Biochemist: One target lysine sits amid this site, met by both antibody chains. The target is a T9SS type A sorting domain-containing protein from Bacteroides cellulosilyticus, possibly just one domain of it, and the binder is an Fv.

The target sequence: MYRSIDINKEGNIKIKYELKQNNDISLLLYDLEGRQLFAKSAVSQLSGHYHETIQIEKQSRGKYLLIIIVGDKKYVEKIVKF

The starting Fv: VH: QVQLQQSGAELVKPGASVKLSCKASGYTFTRFLIYWVKQRPGQGLEWIGEIIPGNGNTNFNEKFKSKATLTVDKSSSTAYMQLSSLTSEDSAVYYCTRDFVQTYWGQGTLVTVSA VL: DIQMTQSPASLSVSVGETVTITCRASENVDDMLAWYQQKQGKSPQLLVYAADLLGDGVPSRFSGSGSGTQYSLKINSLQSEDFGSYYCQHSSLTPYTFGGGTKLEIK

The predicted pose of the binder on its target:
Amino acid sequence: MYRSIDINKEGNIKIKYELKQNNDISLLLYDLEGRQLFAKSAVSQLSGHYHETIQIEKQSRGKYLLIIIVGDKKYVEKIVKF
Amino acid sequence: QVQLQQSGAELVKPGASVKLSCKASGYTFTRFLIYWVKQRPGQGLEWIGEIIPGNGNTNFNEKFKSKATLTVDKSSSTAYMQLSSLTSEDSAVYYCTRDFVQTYWGQGTLVTVSA
Amino acid sequence: DIQMTQSPASLSVSVGETVTITCRASENVDDMLAWYQQKQGKSPQLLVYAADLLGDGVPSRFSGSGSGTQYSLKINSLQSEDFGSYYCQHSSLTPYTFGGGTKLEIK
């Protein structure tokens, strides 16, 4: 799955992704202590290009896990906030 | 602290069904998925299937799709697995597991199928 | 299904040695890879998740590495409590299959 994840200088996570077919999508962000900081899901999202911004500017510096679920496929992105 | 407390050992006859429980504590039950694993003596680990407690959606290993039924009770933070039409091949230890971030395992439930 | 090929199947080593266990996935698992330790008669315990993140309370002599289809668990300066069985598991695409295991025995 095409995807691009950046963190900007304000500490906000920018997610770009492409769905080549209609599919279920979930975006879940966790800290390493297990706190869920963001959750967004859609059922049968149309194919296309999508953008999401997750605001974490008030969160501590450290590592975060973004879990991306597309149908029965899962991806993990490790994000470091400086 | 995250805990998964599983129900006690089961001794059952061939052809019967059994329902195993897995009580979760120490975290928000609906924010993490639960999956189940089978381990026969001297053998490796087999993933059976998963359930998302927030909506009840399940995914199964095709091998177990007609054998196992997964449910949750959100009010008691408990996941269940029912195993049907038991045979000696179903004699094993069964684990429940919470996924994402850090994986936590229950202590296991021994199921023995004996005539 | 994604197959996980774990090697070696068994290993006989002395306390103080360094051990590396490998897992090869039949396709890319995108760092959705965990390592577990199982001692005789106990449930598996998490060592590493997301390929290289150490589980809570896991000694720093354990480390995970790898990406794509190739992953490794390294145990530096083996201790007597480290003997047991080790498993990798992917969680990329259902079913979440395990490697065949590595039995780590004292020499």
């Amino acid at each position: 799955m095409y995807r691009s994840i950046d963190i900007n200088k304000e500490g906000n996570i920018k997610i770009k992704y492409e769905l080549k077919q209609n599919n279920d999508i979930s975006l879940l962000l966790y800290d390493l202590e297990g706190r869920q900081l963001f959750a967004k899901s859609a059922v049968s999202q149309l194919s296309g290009h999508y953008h999401e911004t997750i605001q974490i500017e008030k969160q501590s510096r450290g590592k975060y896990l973004l879990i991306i679920i597309v149908g029965d496929k899962k991806y993990v992105e490790k994000i470091v906030k400086f | 602290q995250v805990q998964l407390q599983q129900s006690g050992a089961e001794l059952v006859k061939p052809g019967a069904s059994v329902k195993l429980s897995c009580k979760a504590s120490g975290y928000t039950f609906t924010r993490f998925l639960i999956y189940w694993v089978k381990q026969r003596p001297g053998q490796g680990l087999e993933w059976i299937g998963e359930i998302i407690p927030g909506n009840g959606n399940t995914n199964f290993n095709e091998k177990f799709k007609s054998k196992a039924t997964l449910t949750v009770d959100k009010s008691s933070s408990t996941a269940y697995m029912q195993l049907s039409s038991l045979t000696s091949e179903d004699s094993a230890v069964y684990y429940c597991t919470r996924d994402f971030v850090q994986t936590y395992w229950g202590q296991g439930t021994l199921v023995t199928v004996s005539a | 299904d994604i197959q996980m090929t774990q090697s070696p199947a068994s290993l006989s080593v002395s306390v103080g040695e360094t051990v590396t266990i490998t897992c090869r996935a039949s396709e890319n698992v995108d760092d959705m890879l965990a390592w577990y330790q199982q001692k005789q008669g106990k449930s598996p315990q998490l060592l590493v998740y997301a390929a290289d993140l150490l589980g809570d309370g896991v000694p720093s002599r354990f480390s995970g590495s790898g990406s794509g289809t190739q992953y490794s668990l390294k145990i530096n300066s083996l201790q007597s409590e480290d003997f047991g069985s080790y498993y990798c598991q992917h969680s990329s695409l259902t079913p979440y299959t395990f490697g065949g295991g590595t039995k780590l025995e004292i020499k």

How do they meet?

Structural biologist: All structures and binding effects here come from computation rather than measurement. Numbering is sequential along each chain; binder residues are marked heavy or light, and the rest are the target's. That lysine, K74, forms a salt bridge with heavy E50 and lies against heavy F100, light M32 and light Y96. Light-chain aspartates pair with K73 and K78, while heavy-chain loops cover a hydrophobic patch around Y30.

Biochemist: Is heavy V101->K with light M32->G likely to strengthen binding?

Structural biologist: No, it is predicted to weaken it greatly. Heavy V101 rests on Y30, L32 and G34; lysine keeps only L32, hydrogen-bonding to its backbone. Light M32 spans K74, Y75 and V76, whereas glycine just grazes V76. Polar contacts also rearrange elsewhere. Lost packing probably matters, but neither mutation can be blamed separately.

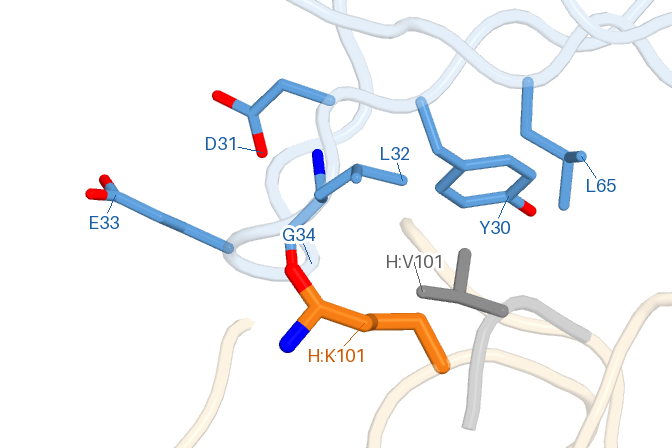
Heavy V101->K near target Y30, L32 and G34, with the old side chain gray, the new one orange and target residues blue. The close-ups each come from a single predicted structure, whose polar contacts are dashed; only those that persist from model to model count as bonds in the text.

Biochemist: Does the light L93->R variant bind less well than the running best?

Structural biologist: No, it is expected to bind about as well. Arginine lies against D72 and K73 as leucine does, perhaps using its aliphatic stem. The starting design stays.

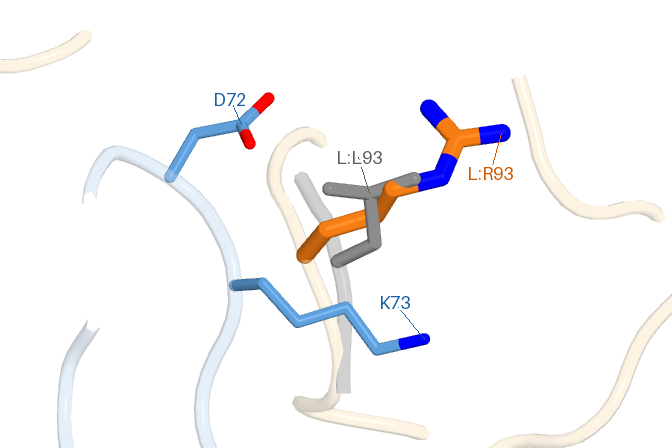
Light L93->R beside target D72 and K73.

Biochemist: Is binding preserved in the light S92->Y variant?

Structural biologist: No, predicted binding is reduced. Tyrosine keeps the backbone hydrogen bond with K74 and adds packing against Y75, but K73 loses both serine's hydrogen bond and its salt bridge with light D30. The ring apparently cannot repay that.

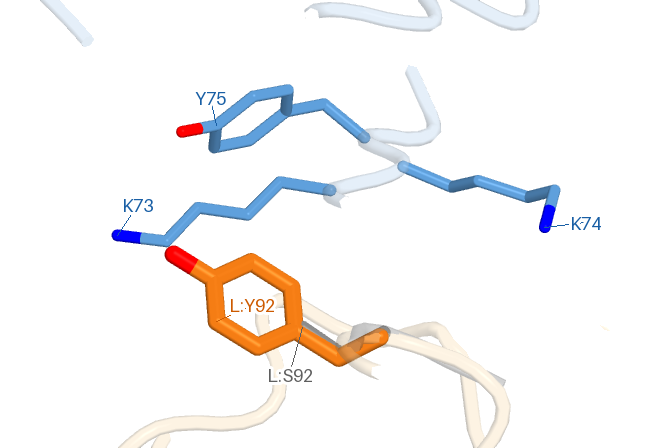
Light S92->Y with target K73, K74 and Y75.

Biochemist: Does heavy F100->R with light S91->D make the binder stickier?

Structural biologist: No, far less sticky by prediction. Heavy F100, in CDR-H3, nestles among Y30, I67, I69 and K74, while light S91 only brushes K74. The variant cannot be placed reliably, so its contacts are unknown. A positive charge plausibly suits that greasy, lysine-edged patch poorly, though either mutation could be responsible.

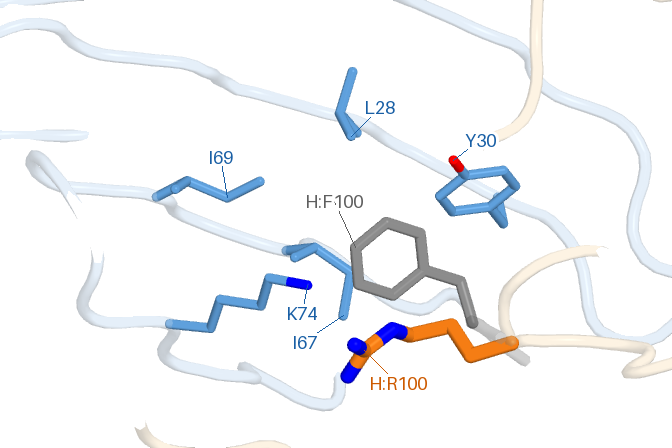
Heavy F100->R among target L28, Y30, I67, I69 and K74.

Biochemist: In your view, does heavy R31->N make it stick better?

Structural biologist: Yes, computed binding improves, and this becomes the running best. Both residues hydrogen-bond to Y30 through their backbone and lean on Q36, and light D30 loses its packing against Y75. These contacts don't explain the gain.

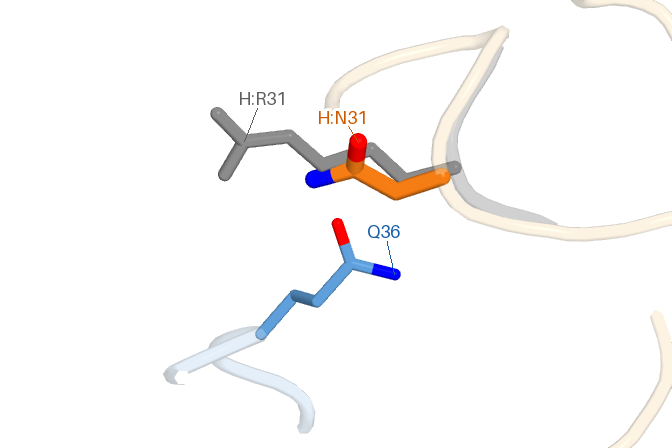
Heavy R31->N beside target Q36.

Biochemist: Is the heavy Q102->I variant stronger or weaker than the running best?

Structural biologist: Weaker, the prediction says. Either side chain only skims L32, but neighbouring heavy V101 loses its contact with that leucine. The branched residue may shift the loop.

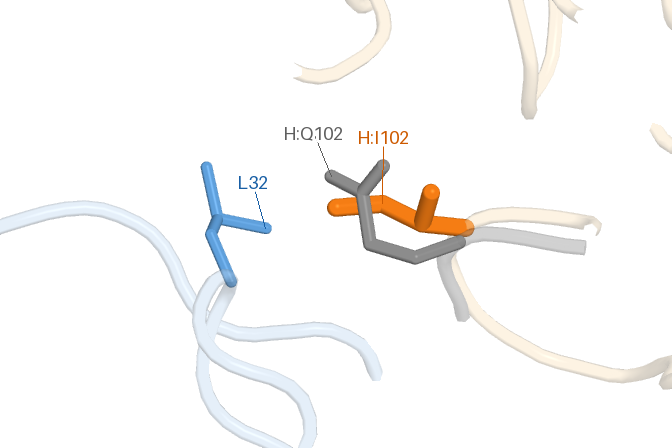
Heavy Q102->I near target L32.

Biochemist: Is light L53->R likely to strengthen binding?

Structural biologist: No, it is expected to weaken it sharply. Light L53 sits against L65, and the variant has no dependable modelled position. Arginine probably spoils a hydrophobic pairing while bringing positive charge near K63 and K78.

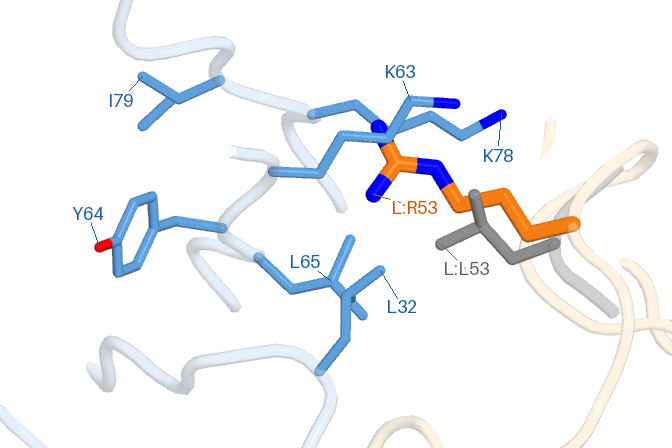
Light L53->R, overlaid on the earlier design's pose, near target K63, L65 and K78.

Biochemist: Does the variant with light A51->F and light S91->D bind less well than the running best?

Structural biologist: Yes, far less well, as modelled. Phenylalanine packs against K78, which alanine hardly reaches, and light position 91 stays marginal to K74. Heavy D99 gains a salt bridge to K74 and light L53 reaches K78, but the bridges from heavy E50 to K74 and light D31 to K78 disappear. Disturbing those pairs may be the cost, whichever mutation causes it.

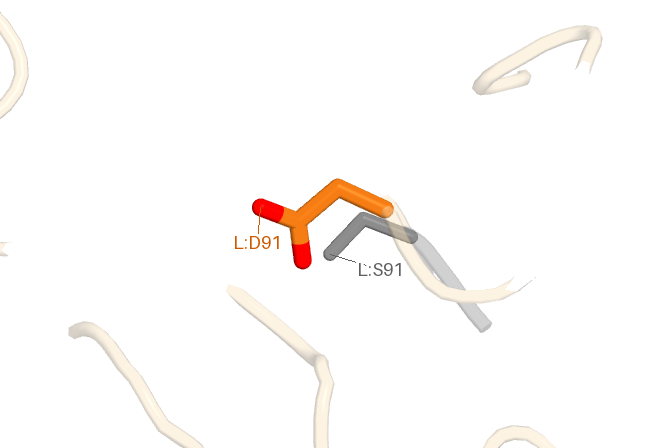
Light S91->D, with no target residue close enough to draw.

Biochemist: Is binding preserved with heavy N31->L and heavy F100->M?

Structural biologist: No, it is predicted to fall steeply. Leucine keeps Q36 but loses the backbone hydrogen bond to Y30. Heavy F100 covers L28, Y30, I67, I69 and K74 in the running best, whereas methionine retains only I67, and heavy V101 leaves L32. Together the mutations seem to loosen the hold around Y30.

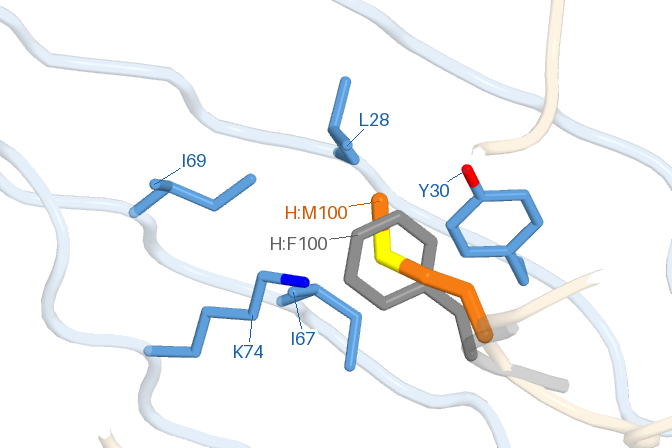
Heavy F100->M among target L28, Y30, I67, I69 and K74.

Biochemist: Does light A50->W make the binder stickier?

Structural biologist: No, it is computed to be much less sticky. The backbone of light A50 hydrogen-bonds to K78. No trustworthy arrangement emerges with tryptophan, so crowding by its large ring is only an inference.

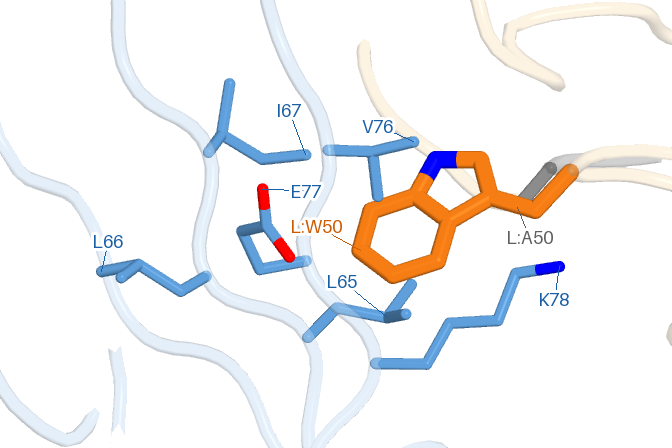
Light A50->W, overlaid on the earlier design's pose, near target L65, I67, V76 and K78.

Biochemist: Would you expect heavy F100->M with heavy V101->I to stick better?

Structural biologist: No, predicted binding stays roughly where it is, so neither is kept. Methionine now touches L28 and Y30, giving up the ring's other contacts, and isoleucine keeps valine's Y30 and L65 but not L32. Methionine is thus tolerated here. The earlier loss may reflect heavy N31->L, or isoleucine may compensate in this pairing.

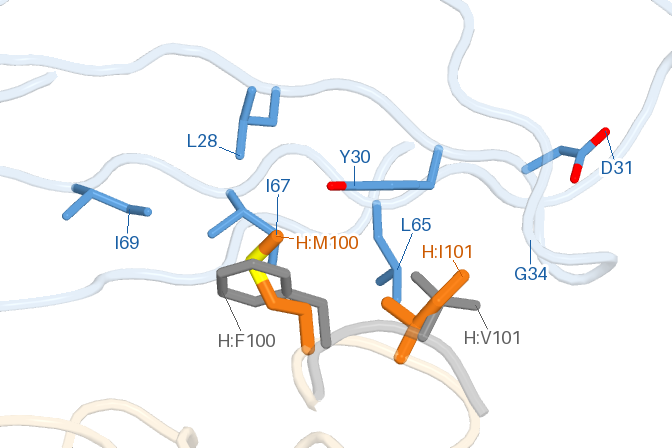
Heavy F100->M and V101->I with target L28, Y30, L65 and I67.

Biochemist: Is the variant with heavy L33->F and heavy D99->E stronger or weaker than the running best?

Structural biologist: Stronger by prediction, and both mutations carry forward. Heavy L33 scarcely reaches K74, whereas phenylalanine packs against it and I69. Heavy D99 has no steady target contact, but glutamate, a methylene longer, forms a salt bridge with K74. Extra reach plausibly helps, though the credit cannot be divided.

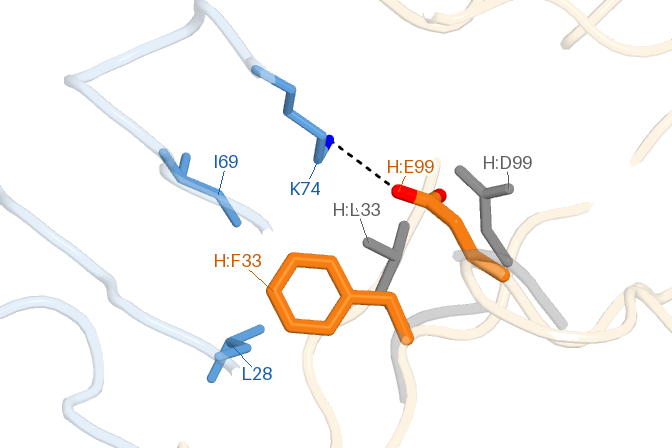
Heavy L33->F and D99->E with target L28, I69 and K74.

Biochemist: Is heavy F32->V with light D52->R likely to strengthen binding?

Structural biologist: No, a large loss is predicted. Heavy F32 lies on Y30 and G34, and light D52 pairs with K78. The variant's placement is uncertain. Valine offers less surface and arginine could repel K78, so either or both may contribute.

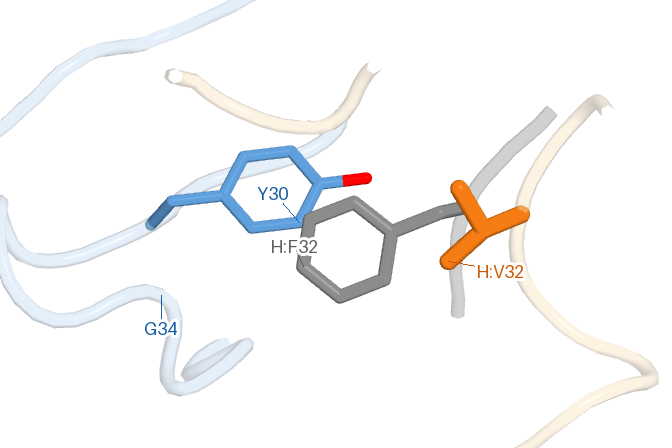
Heavy F32->V, overlaid on the earlier design's pose, beside target Y30 and G34.

Biochemist: Does the light S92->E variant bind less well than the running best?

Structural biologist: Yes, it is expected to bind far less well. Glutamate replaces serine's hydrogen bond to K73 with packing and a salt bridge, keeping the backbone bond to K74. However, light D30 loses its own bridge to K73, and light M32 loses Y75. As with tyrosine, a larger residue seems to displace its neighbours' contacts.

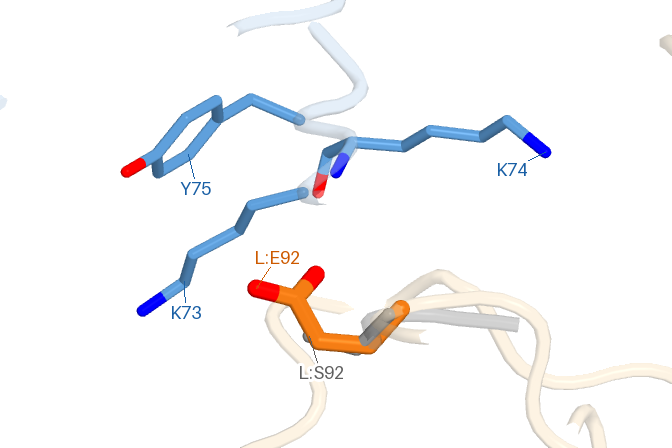
Light S92->E with target K73, K74 and Y75.

Biochemist: Is binding preserved in the heavy F32->M variant?

Structural biologist: Yes, essentially preserved in the prediction, and the running best stands. Methionine covers Y30 and G34 as phenylalanine does, and heavy V101 gains contact with G34. A sizeable hydrophobic side chain appears sufficient.

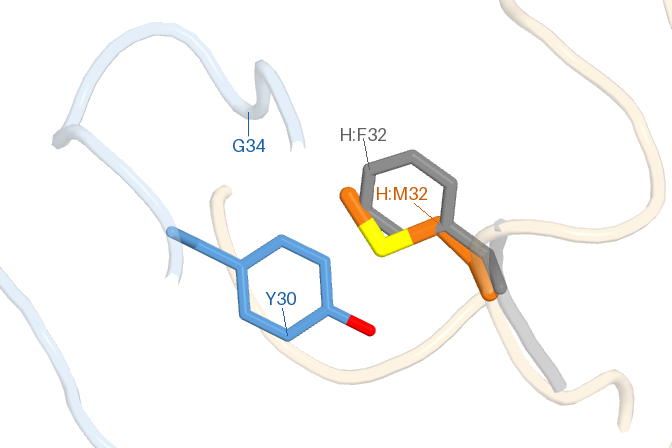
Heavy F32->M beside target Y30 and G34.

Biochemist: Which design is best overall?

Structural biologist: The one carrying heavy R31->N, L33->F and D99->E. It is predicted to bind far better than the start, with a confidently modelled interface.

Its sequence: VH: QVQLQQSGAELVKPGASVKLSCKASGYTFTNFFIYWVKQRPGQGLEWIGEIIPGNGNTNFNEKFKSKATLTVDKSSSTAYMQLSSLTSEDSAVYYCTREFVQTYWGQGTLVTVSA VL: DIQMTQSPASLSVSVGETVTITCRASENVDDMLAWYQQKQGKSPQLLVYAADLLGDGVPSRFSGSGSGTQYSLKINSLQSEDFGSYYCQHSSLTPYTFGGGTKLEIK

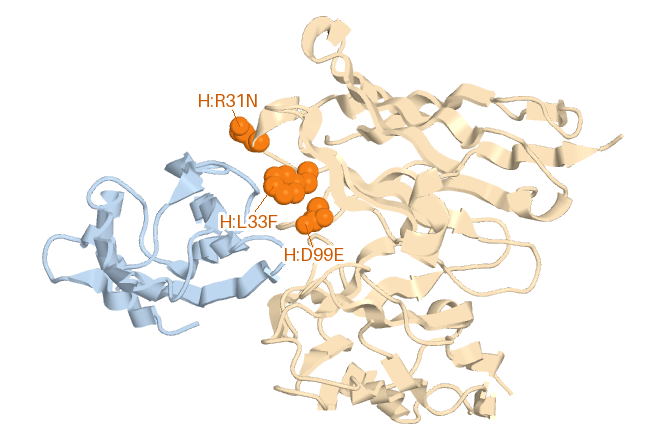
The whole final complex, with the target pale blue, the binder pale orange and side chains that differ from the start as orange spheres.

Biochemist: What does this target want from a binder?

Structural biologist: The predictions favor surrounding K74 with acids at heavy 50 and 99 and aromatic rings at heavy 33, heavy 100 and light 96. They favor hydrophobic cover around Y30 and L65 from heavy 32, 100 and 101 and light 53, with light M32 lying along K74 to V76. Methionine can serve at heavy 32, and at heavy 100 alongside heavy I101. Asparagine is preferred at heavy 31, while light 93 accepts leucine or arginine.

They also favor keeping light D30 paired with K73, light D31 and D52 with K78, and small residues at light 50 and 92. They argue against positive charges on the hydrophobic patch, and against new contacts that cost an existing salt bridge.